Mutating a minibinder against a cyclic nucleotide-binding domain protein

The target was a cyclic nucleotide-binding domain-containing protein from an Alphaproteobacteria bacterium: MRADDEWNFRDFEDGEVIFNVGDPGDEAYVIRTGSVDIVIEKDGNQDVVETLAQGDFLGEMALVDEEPRSASAIARGTVSCAVFSKEEIDRSLENSDLLTYALVKLLTKRLRKATAS

The starting design was an 87-residue minibinder: PTPSERAAKARLVFNIFLPVYMLADKAVRYARVVKAAGGDPKEIALLKFTASHLRKRSAYLKEQGLTEANFQRLEKKISELESILAQ

The predicted pose of the binder on its target:
């Protein structure tokens, strides 16, 4: 993953909330170890709609499209993540080749639409 | 090259890598959605185009000195995407 102290990992304990639905979202993560449940509120109960694992991005869509978090992210067991700021993500995307940037934006829109319906 | 110069090059290569890895991750997730919904041919075509692009970017990053660990992470995502599309 990253090789230096600027890209430190952050640890989460079992059941710890990484972010909540509706949060503005100023960080994204890549799961190094452990699993993360993506959770929505339904009829006053929490439903797990997806479980993410090692190597998966978490929370990046809010940074790409600047919409609020669409779900909550909760650690399942002990989790370690690489953490990326909005500035780091923005810089990488803006300096990427145009096709990669366009496809990231397009697929983010497609995924948001798919999970909203 | 000095240690400082090697570190600067590694950061540059990683900054090029990160959006490519993000694209691969999103493509895998979307491919699963598309397949679960019945495999709309237009969406499959988009994802096949994306996979081809990712392979080109992966090769470029390897040539630029992407770490073996990150190269394998990217290749794993691309292979997963291709496997889903072949189903």
């Amino acid at each position: 993953m990253r090789a230096d102290d600027e890209w430190n990992f952050r640890d989460f304990e079992d059941g710890e909330v990484i972010f909540n639905v509706g949060d503005p979202g100023d960080e994204a993560y890549v799961i190094r170890t452990g699993s993360v449940d993506i959770v929505i509120e339904k009829d006053g109960n929490q439903d797990v709609v997806e479980t993410l694992a090692q190597g998966d991005f978490l929370g990046e869509m809010a940074l790409v499209d600047e919409e609020p978090r669409s779900a909550s992210a909760i650690a399942r067991g002990t989790v370690s993540c690489a953490v990326f700021s909005k500035e780091e993500i923005d810089r990488s995307l803006e300096n990427s080749d145009l096709l990669t940037y366009a496809l990231v934006k397009l697929l983010t829109k497609r995924l948001r639409k798919a999970t909203a319906s | 090259p000095t240690p400082s110069e090697r570190a600067a090059k590694a950061r540059l290569v990683f900054n090029i890598f990160l959006p490519v890895y993000m694209l691969a991750d999103k493509a895998v997730r979307y491919a699963r959605v598309v397949k679960a919904a019945g495999g709309d041919p237009k969406e499959i075509a988009l994802l096949k185009f994306t996979a081809s692009h990712l392979r080109k970017r992966s090769a470029y990053l390897k040539e630029q000195g992407l770490t073996e660990a990150n190269f394998q992470r990217l290749e794993k995502k691309i292979s997963e995407l291709e496997s889903i599309l072949a189903q």

All structures and binding effects here were computed, not measured, and may be mistaken.

The site included a hydrophobic helical face (target L99, L103, V104, L106, L107 and L111) and two aromatic strand residues (target F57 and F84). Its charged residues included target E50, D56, E60, D97, R91 and R110. The binder met it mainly through helices 1 and 2. Each candidate was compared with the working design, the best sequence up to that point. Mutations always refer to the binder.

1. N15E+K26L+T50I changed helices 1 and 2. K26 had paired with target E60, hydrogen-bonded to T108 and lain against V104, L107 and L111. Binder N15 had grazed target S92, and T50 target L103 and L107. The mutations likely made a tighter binder, by prediction, and were kept. L26 packed against target M61, V104, L107 and L111, I50 settled onto target L103 and L107, and E15 formed a salt bridge with target R91. Better hydrophobic coverage probably outweighed the lost polar bonds, though no mutation was isolated.

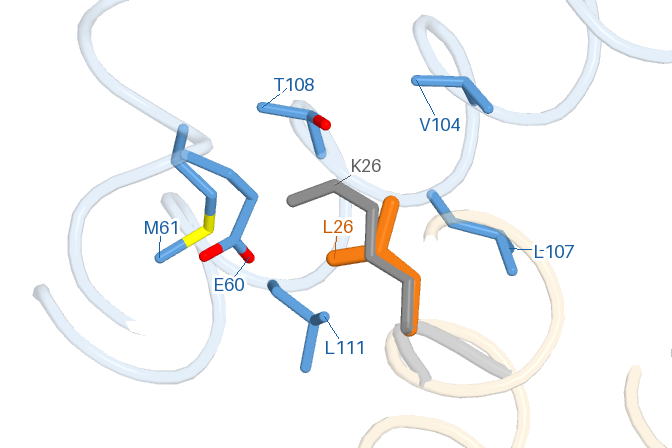
K26L beside target E60, M61, V104 and L107, with the old side chain gray, the new one orange and target residues blue. The close-ups each come from a single predicted structure, whose polar contacts are dashed; the description keeps to bonds found in a majority of the models.

2. L46F replaced a helix 2 leucine that had rested on target L106. With it present, the binder's hold was expected to stay about the same, and it was not adopted. The ring additionally reached target L103, L107 and R110, so there was apparently room for bulk but little reward.

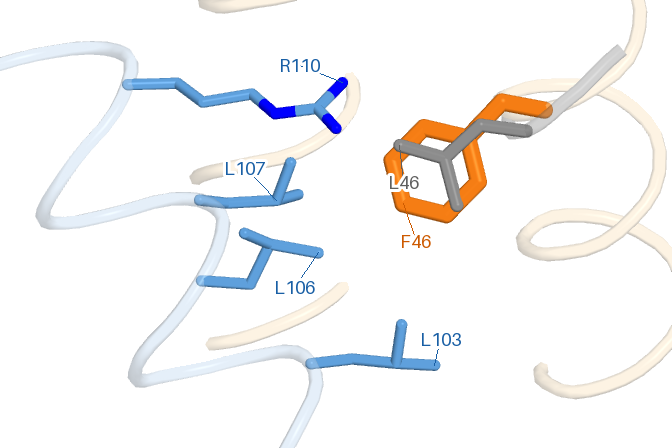
L46F beside target L103, L106, L107 and R110.

3. R11Y+F14V+V20F altered helix 1, where R11 had brushed the target's N-terminus, F14 had contacted target M1, W7 and F84, and V20 had skimmed target T100. The set was predicted to disfavor complex formation and was dropped. Y11 found no steady partner, V14 met target E88, and F20 lay on target T100, which binder L23 no longer touched. The added ring may have disturbed neighboring packing.

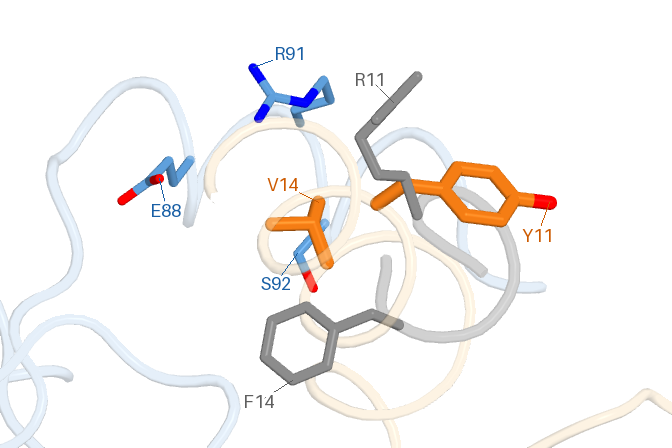
F14V and R11Y near target E88, R91 and S92, with the old binder laid onto the new pose.

4. D25N+R57M+T67S spanned helix 1, helix 2 and a loop. D25 had sat on target F57 near the acidic D56 and E60, R57 had paired with target D97, and T67 had lacked a partner. This sequence bound more tightly in the model and became the working design. N25 packed against target D56 and F57 and hydrogen-bonded to the latter's backbone, while M57 only grazed the target and S67 stayed clear. Relief of charge repulsion plausibly outweighed the lost salt bridge.

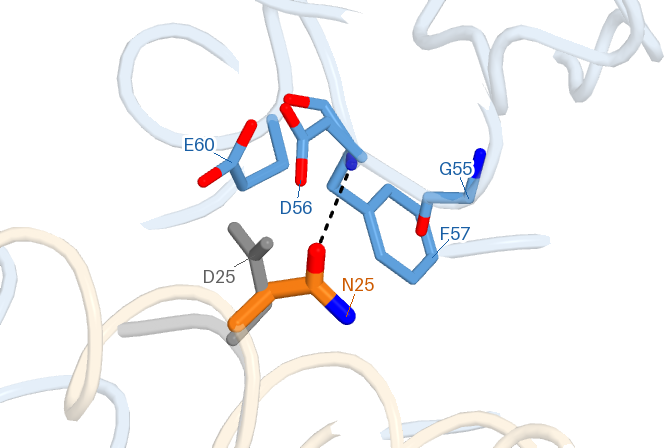
D25N beside target G55, D56, F57 and E60.

5. F14H+P19Q+Y30E changed helix 1. F14 had touched target M1, E88, R91 and S92, P19 target S92 and S96, and Y30 target L107, R110 and L111. The mutations made a far looser predicted binder and were discarded. H14 met target W7, Q19 hydrogen-bonded to target S92, L93 and S96, and E30 lost target L111. Burying a polar glutamine and removing an aromatic cover from the target's leucines may have cost more than the new bonds returned.

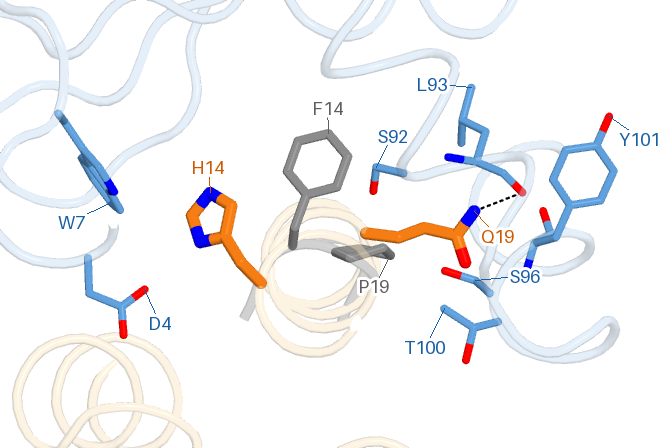
P19Q and F14H beside target W7, S92, L93 and S96.

6. R32I+R73H+K77Q replaced three basic residues. Binder R32, in helix 1, had grazed target E50; in helix 3, R73 had lain near the target's own R32, and K77 had paired with target D56. With these mutations, the hold was expected to loosen, so they were left out. I32 and H73 made no steady contact, and Q77 hydrogen-bonded to target D56. Losing positive charge beside an acidic patch was a likely cause.

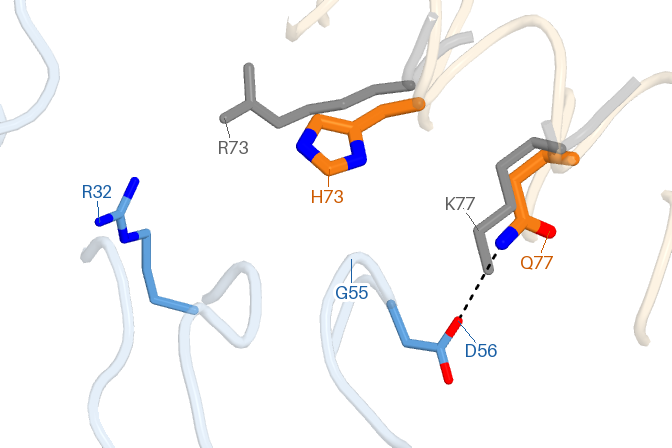
K77Q and R73H beside target R32, G55 and D56.

7. L23A shortened a helix 1 residue that had contacted target T100, L103, V104 and L107. It was predicted to leave complex formation essentially unaffected and was not retained. Alanine scarcely reached the target, but binder M22 picked up target V104, perhaps compensating. A residue with many neighbors can thus be dispensable.

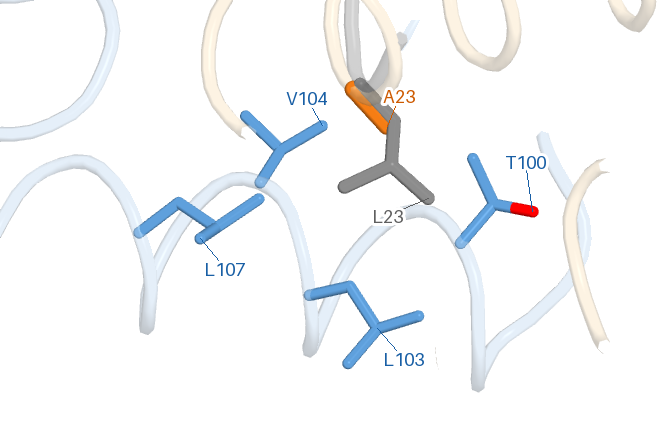
L23A beside target T100, L103, V104 and L107.

8. M22F+A27K+I50L involved helices 1 and 2. M22 had lain against target F57, E60 and I89, A27 had brushed target L107, and I50 had covered target L103 and L107. The sequence bound much more loosely in the model and was rejected. F22 traded target I89 for V64 and V104. K27 pressed on target L107, which L50 no longer reached, and binder L26 lost target M61 and L111. Crowding, or a charge on the hydrophobic face, may have been responsible.

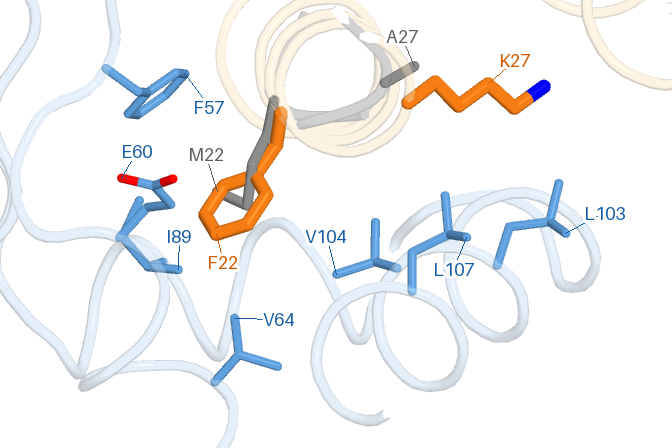
M22F and A27K beside target F57, V64, I89 and L107.

9. R6A+L18M+L46Y also changed helices 1 and 2. R6 had made no steady contact, L18 had rested on target F57 and F84, and L46 on target L106. The result was a far looser predicted binder, which was set aside. M18 kept its partners and added target W7, while Y46 added target L103 and R110. These contacts did not explain the loss.

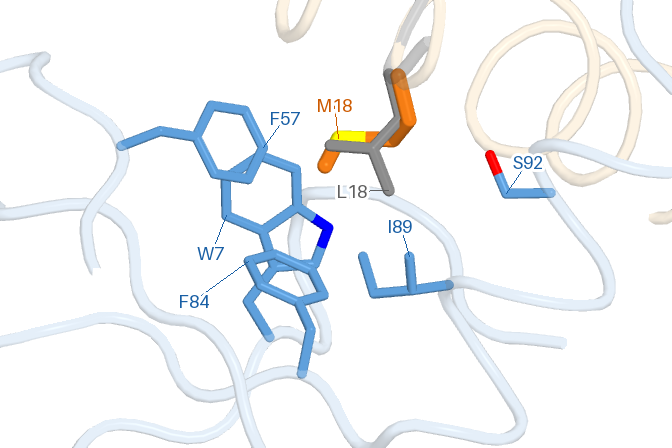
L18M beside target W7, F57 and F84.

10. P19E+L26F+I50L replaced the proline against target S92 and S96, the leucine among target E60, M61, V104, L107 and L111, and the isoleucine on target L103 and L107. With this set, the hold was expected to loosen greatly, and the working design stood. F26 and L50 kept the same partners, while E19 extended to target L93, T100 and V104. A carboxylate in such largely nonpolar surroundings was a plausible penalty, though the other mutations could have contributed.

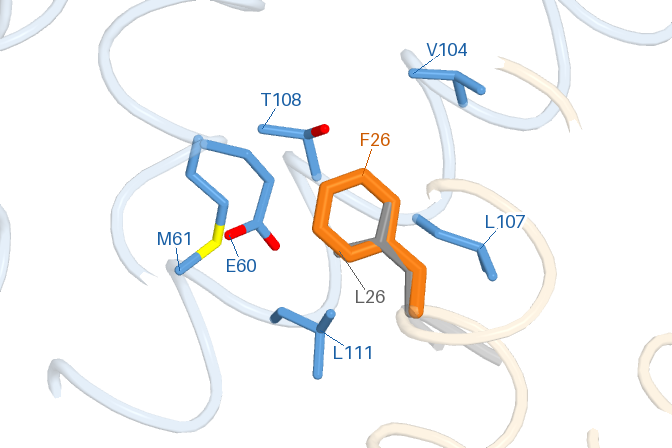
L26F beside target E60, M61, V104, L107 and L111.

11. R6Y+I50E+K77E touched every helix. R6 had been free of the target, I50 had covered target L103 and L107, and K77 had paired with target D56. The combination was predicted to strongly disfavor complex formation and was dropped. Y6 stayed free, E50 faced the same leucines, and E77 sat near target D56. Both glutamates looked costly, one placing charge on a hydrophobic surface and the other turning attraction into repulsion.

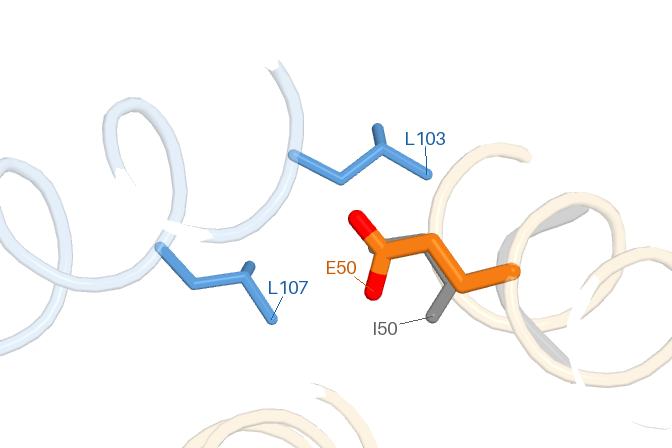
I50E beside target L103 and L107.

12. A10G+L23F+L26K altered helix 1. A10 had lacked a partner, whereas L23 and L26 had shared the face around target V104 and L107. The sequence was computed to bind far more loosely and was discarded. No reliable pose emerged, so contacts could not explain the result. Glycine can destabilize a helix, phenylalanine might have crowded the face, and lysine reversed an earlier retained mutation.

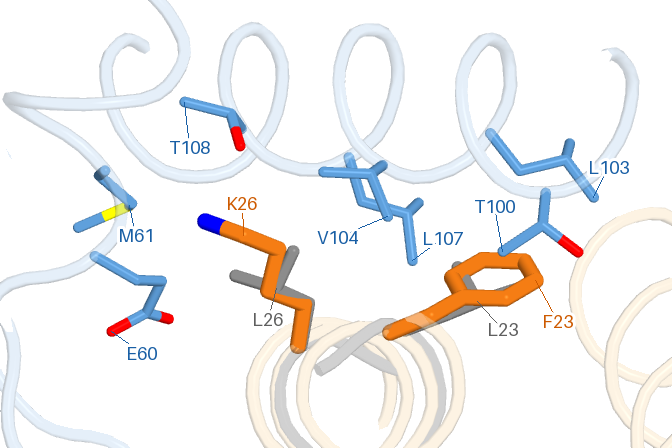
L26K and L23F near target E60, L103, V104 and L107, with the variant laid onto the earlier design's pose.

13. F14S+M57T+R73K changed one residue per helix. F14 had touched target M1, E88, R91 and S92, M57 had skimmed target D97 and T100, and R73 had neighbored target R32. The predicted binder was neither clearly tighter nor looser, and nothing was carried forward. S14 merely brushed target A3 and T57 lost contact, but K73 paired with target D4 and binder E15 with target R91. Either the ring mattered little or these salt bridges offset its removal.

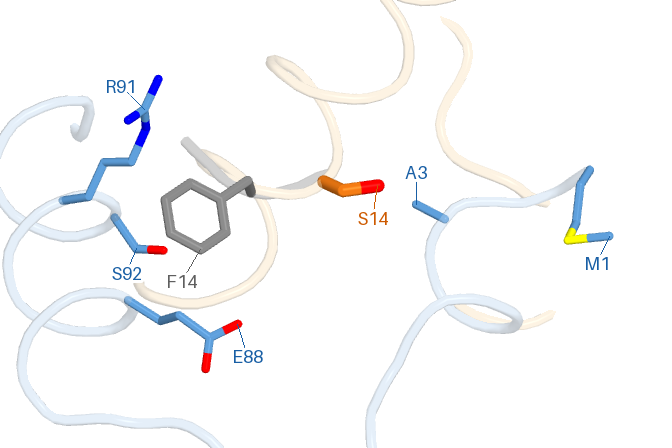
F14S near target M1, A3, E88, R91 and S92.

14. P19A replaced the helix 1 proline that had rested on target S92 and S96. With alanine present, the hold was expected to tighten, and this became the working design. A19 packed against target L93, and its backbone hydrogen-bonded to target S92. Unlike proline, alanine has a backbone NH and favors a regular helix. Q19 and E19 had also made a backbone bond there, so alanine's advantage was probably doing so without burying a long polar side chain.

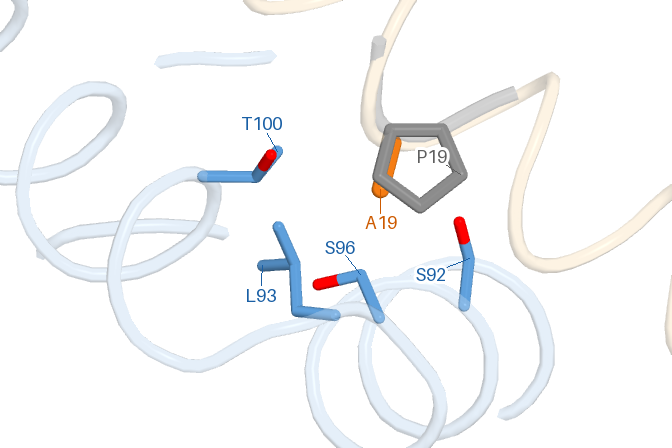
P19A beside target S92, L93, S96 and T100.

15. E15R+N25S+I50T revisited helices 1 and 2. E15 had bonded to target R91, S92 and N95, N25 had contacted target D56 and F57, and I50 target L103 and L107. The sequence bound with about unchanged tightness in the model and was not adopted. R15 lay against target R91 and N95 despite the like charge, S25 kept the bond to target F57's backbone, and T50 only grazed the leucines. Unless opposing effects cancelled, neither the salt bridge nor the isoleucine was essential.

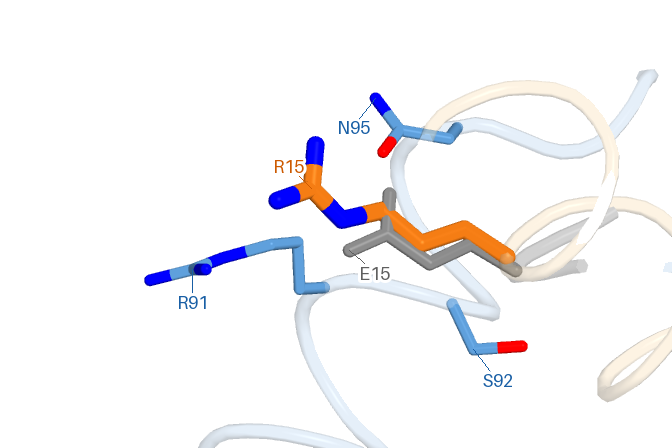
E15R beside target R91, S92 and N95.

16. L18H+Y30F+L46A changed the same two helices. L18 had contacted target F57, F84 and S92, Y30 target L107, R110 and L111, and L46 target L106. The set was predicted to strongly disfavor complex formation and was rejected. H18 kept its neighbors and hydrogen-bonded to target S92, but the backbones of binder E15 and A19 lost their bonds to that serine. F30 retained its partners, while A46 fell out of contact. A polar ring against aromatic residues and lost helix 2 packing were both plausible causes.

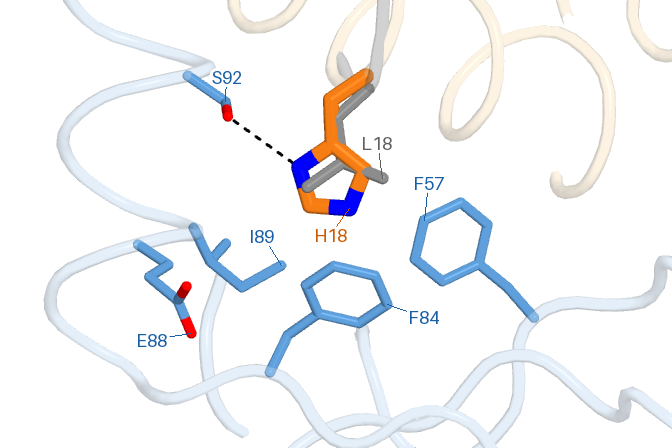
L18H beside target F57, F84 and S92.

The best design overall was candidate 14, which carried N15E+P19A+D25N+K26L+T50I+R57M+T67S. It had a confidently modelled interface and was predicted to bind far better than the start.

Its sequence was: PTPSERAAKARLVFEIFLAVYMLANLAVRYARVVKAAGGDPKEIALLKFIASHLRKMSAYLKEQGLSEANFQRLEKKISELESILAQ

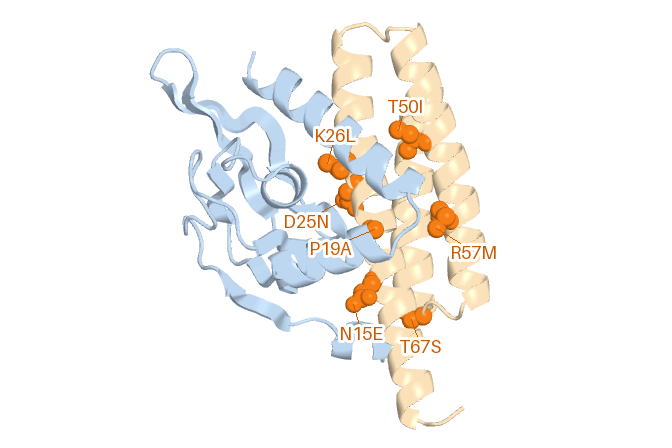
The final complex, with the target pale blue, the binder pale orange and side chains that differ from the start as orange spheres.

The predictions favored an interface carried by helix 1, with binder L18 and M22 over target F57, and binder L26 and Y30 along target L107 and L111. Binder L46 and I50 extended this nonpolar cover from helix 2. The only improvement traced to a single mutation came from alanine at binder position 19, beside target S92 and L93. Near the target's acidic E50, D56 and E60, the favored design had a neutral polar residue at position 25 and kept K77 and the untested R29. Binder positions 14, 15 and 57 appeared more forgiving, while 23 accepted alanine, 46 phenylalanine and 50 threonine.

The predictions disfavored candidates with long polar residues at binder position 19, charges at 27 or 50, aromatic rings at 22, 23 or 26, replacement of L18, or loss of positive charge at 77. These warnings all came from combined mutations, so individual blame remained uncertain. Added contacts alone did not ensure tighter predicted binding; matching each side chain's size and polarity to its surroundings appeared to matter more.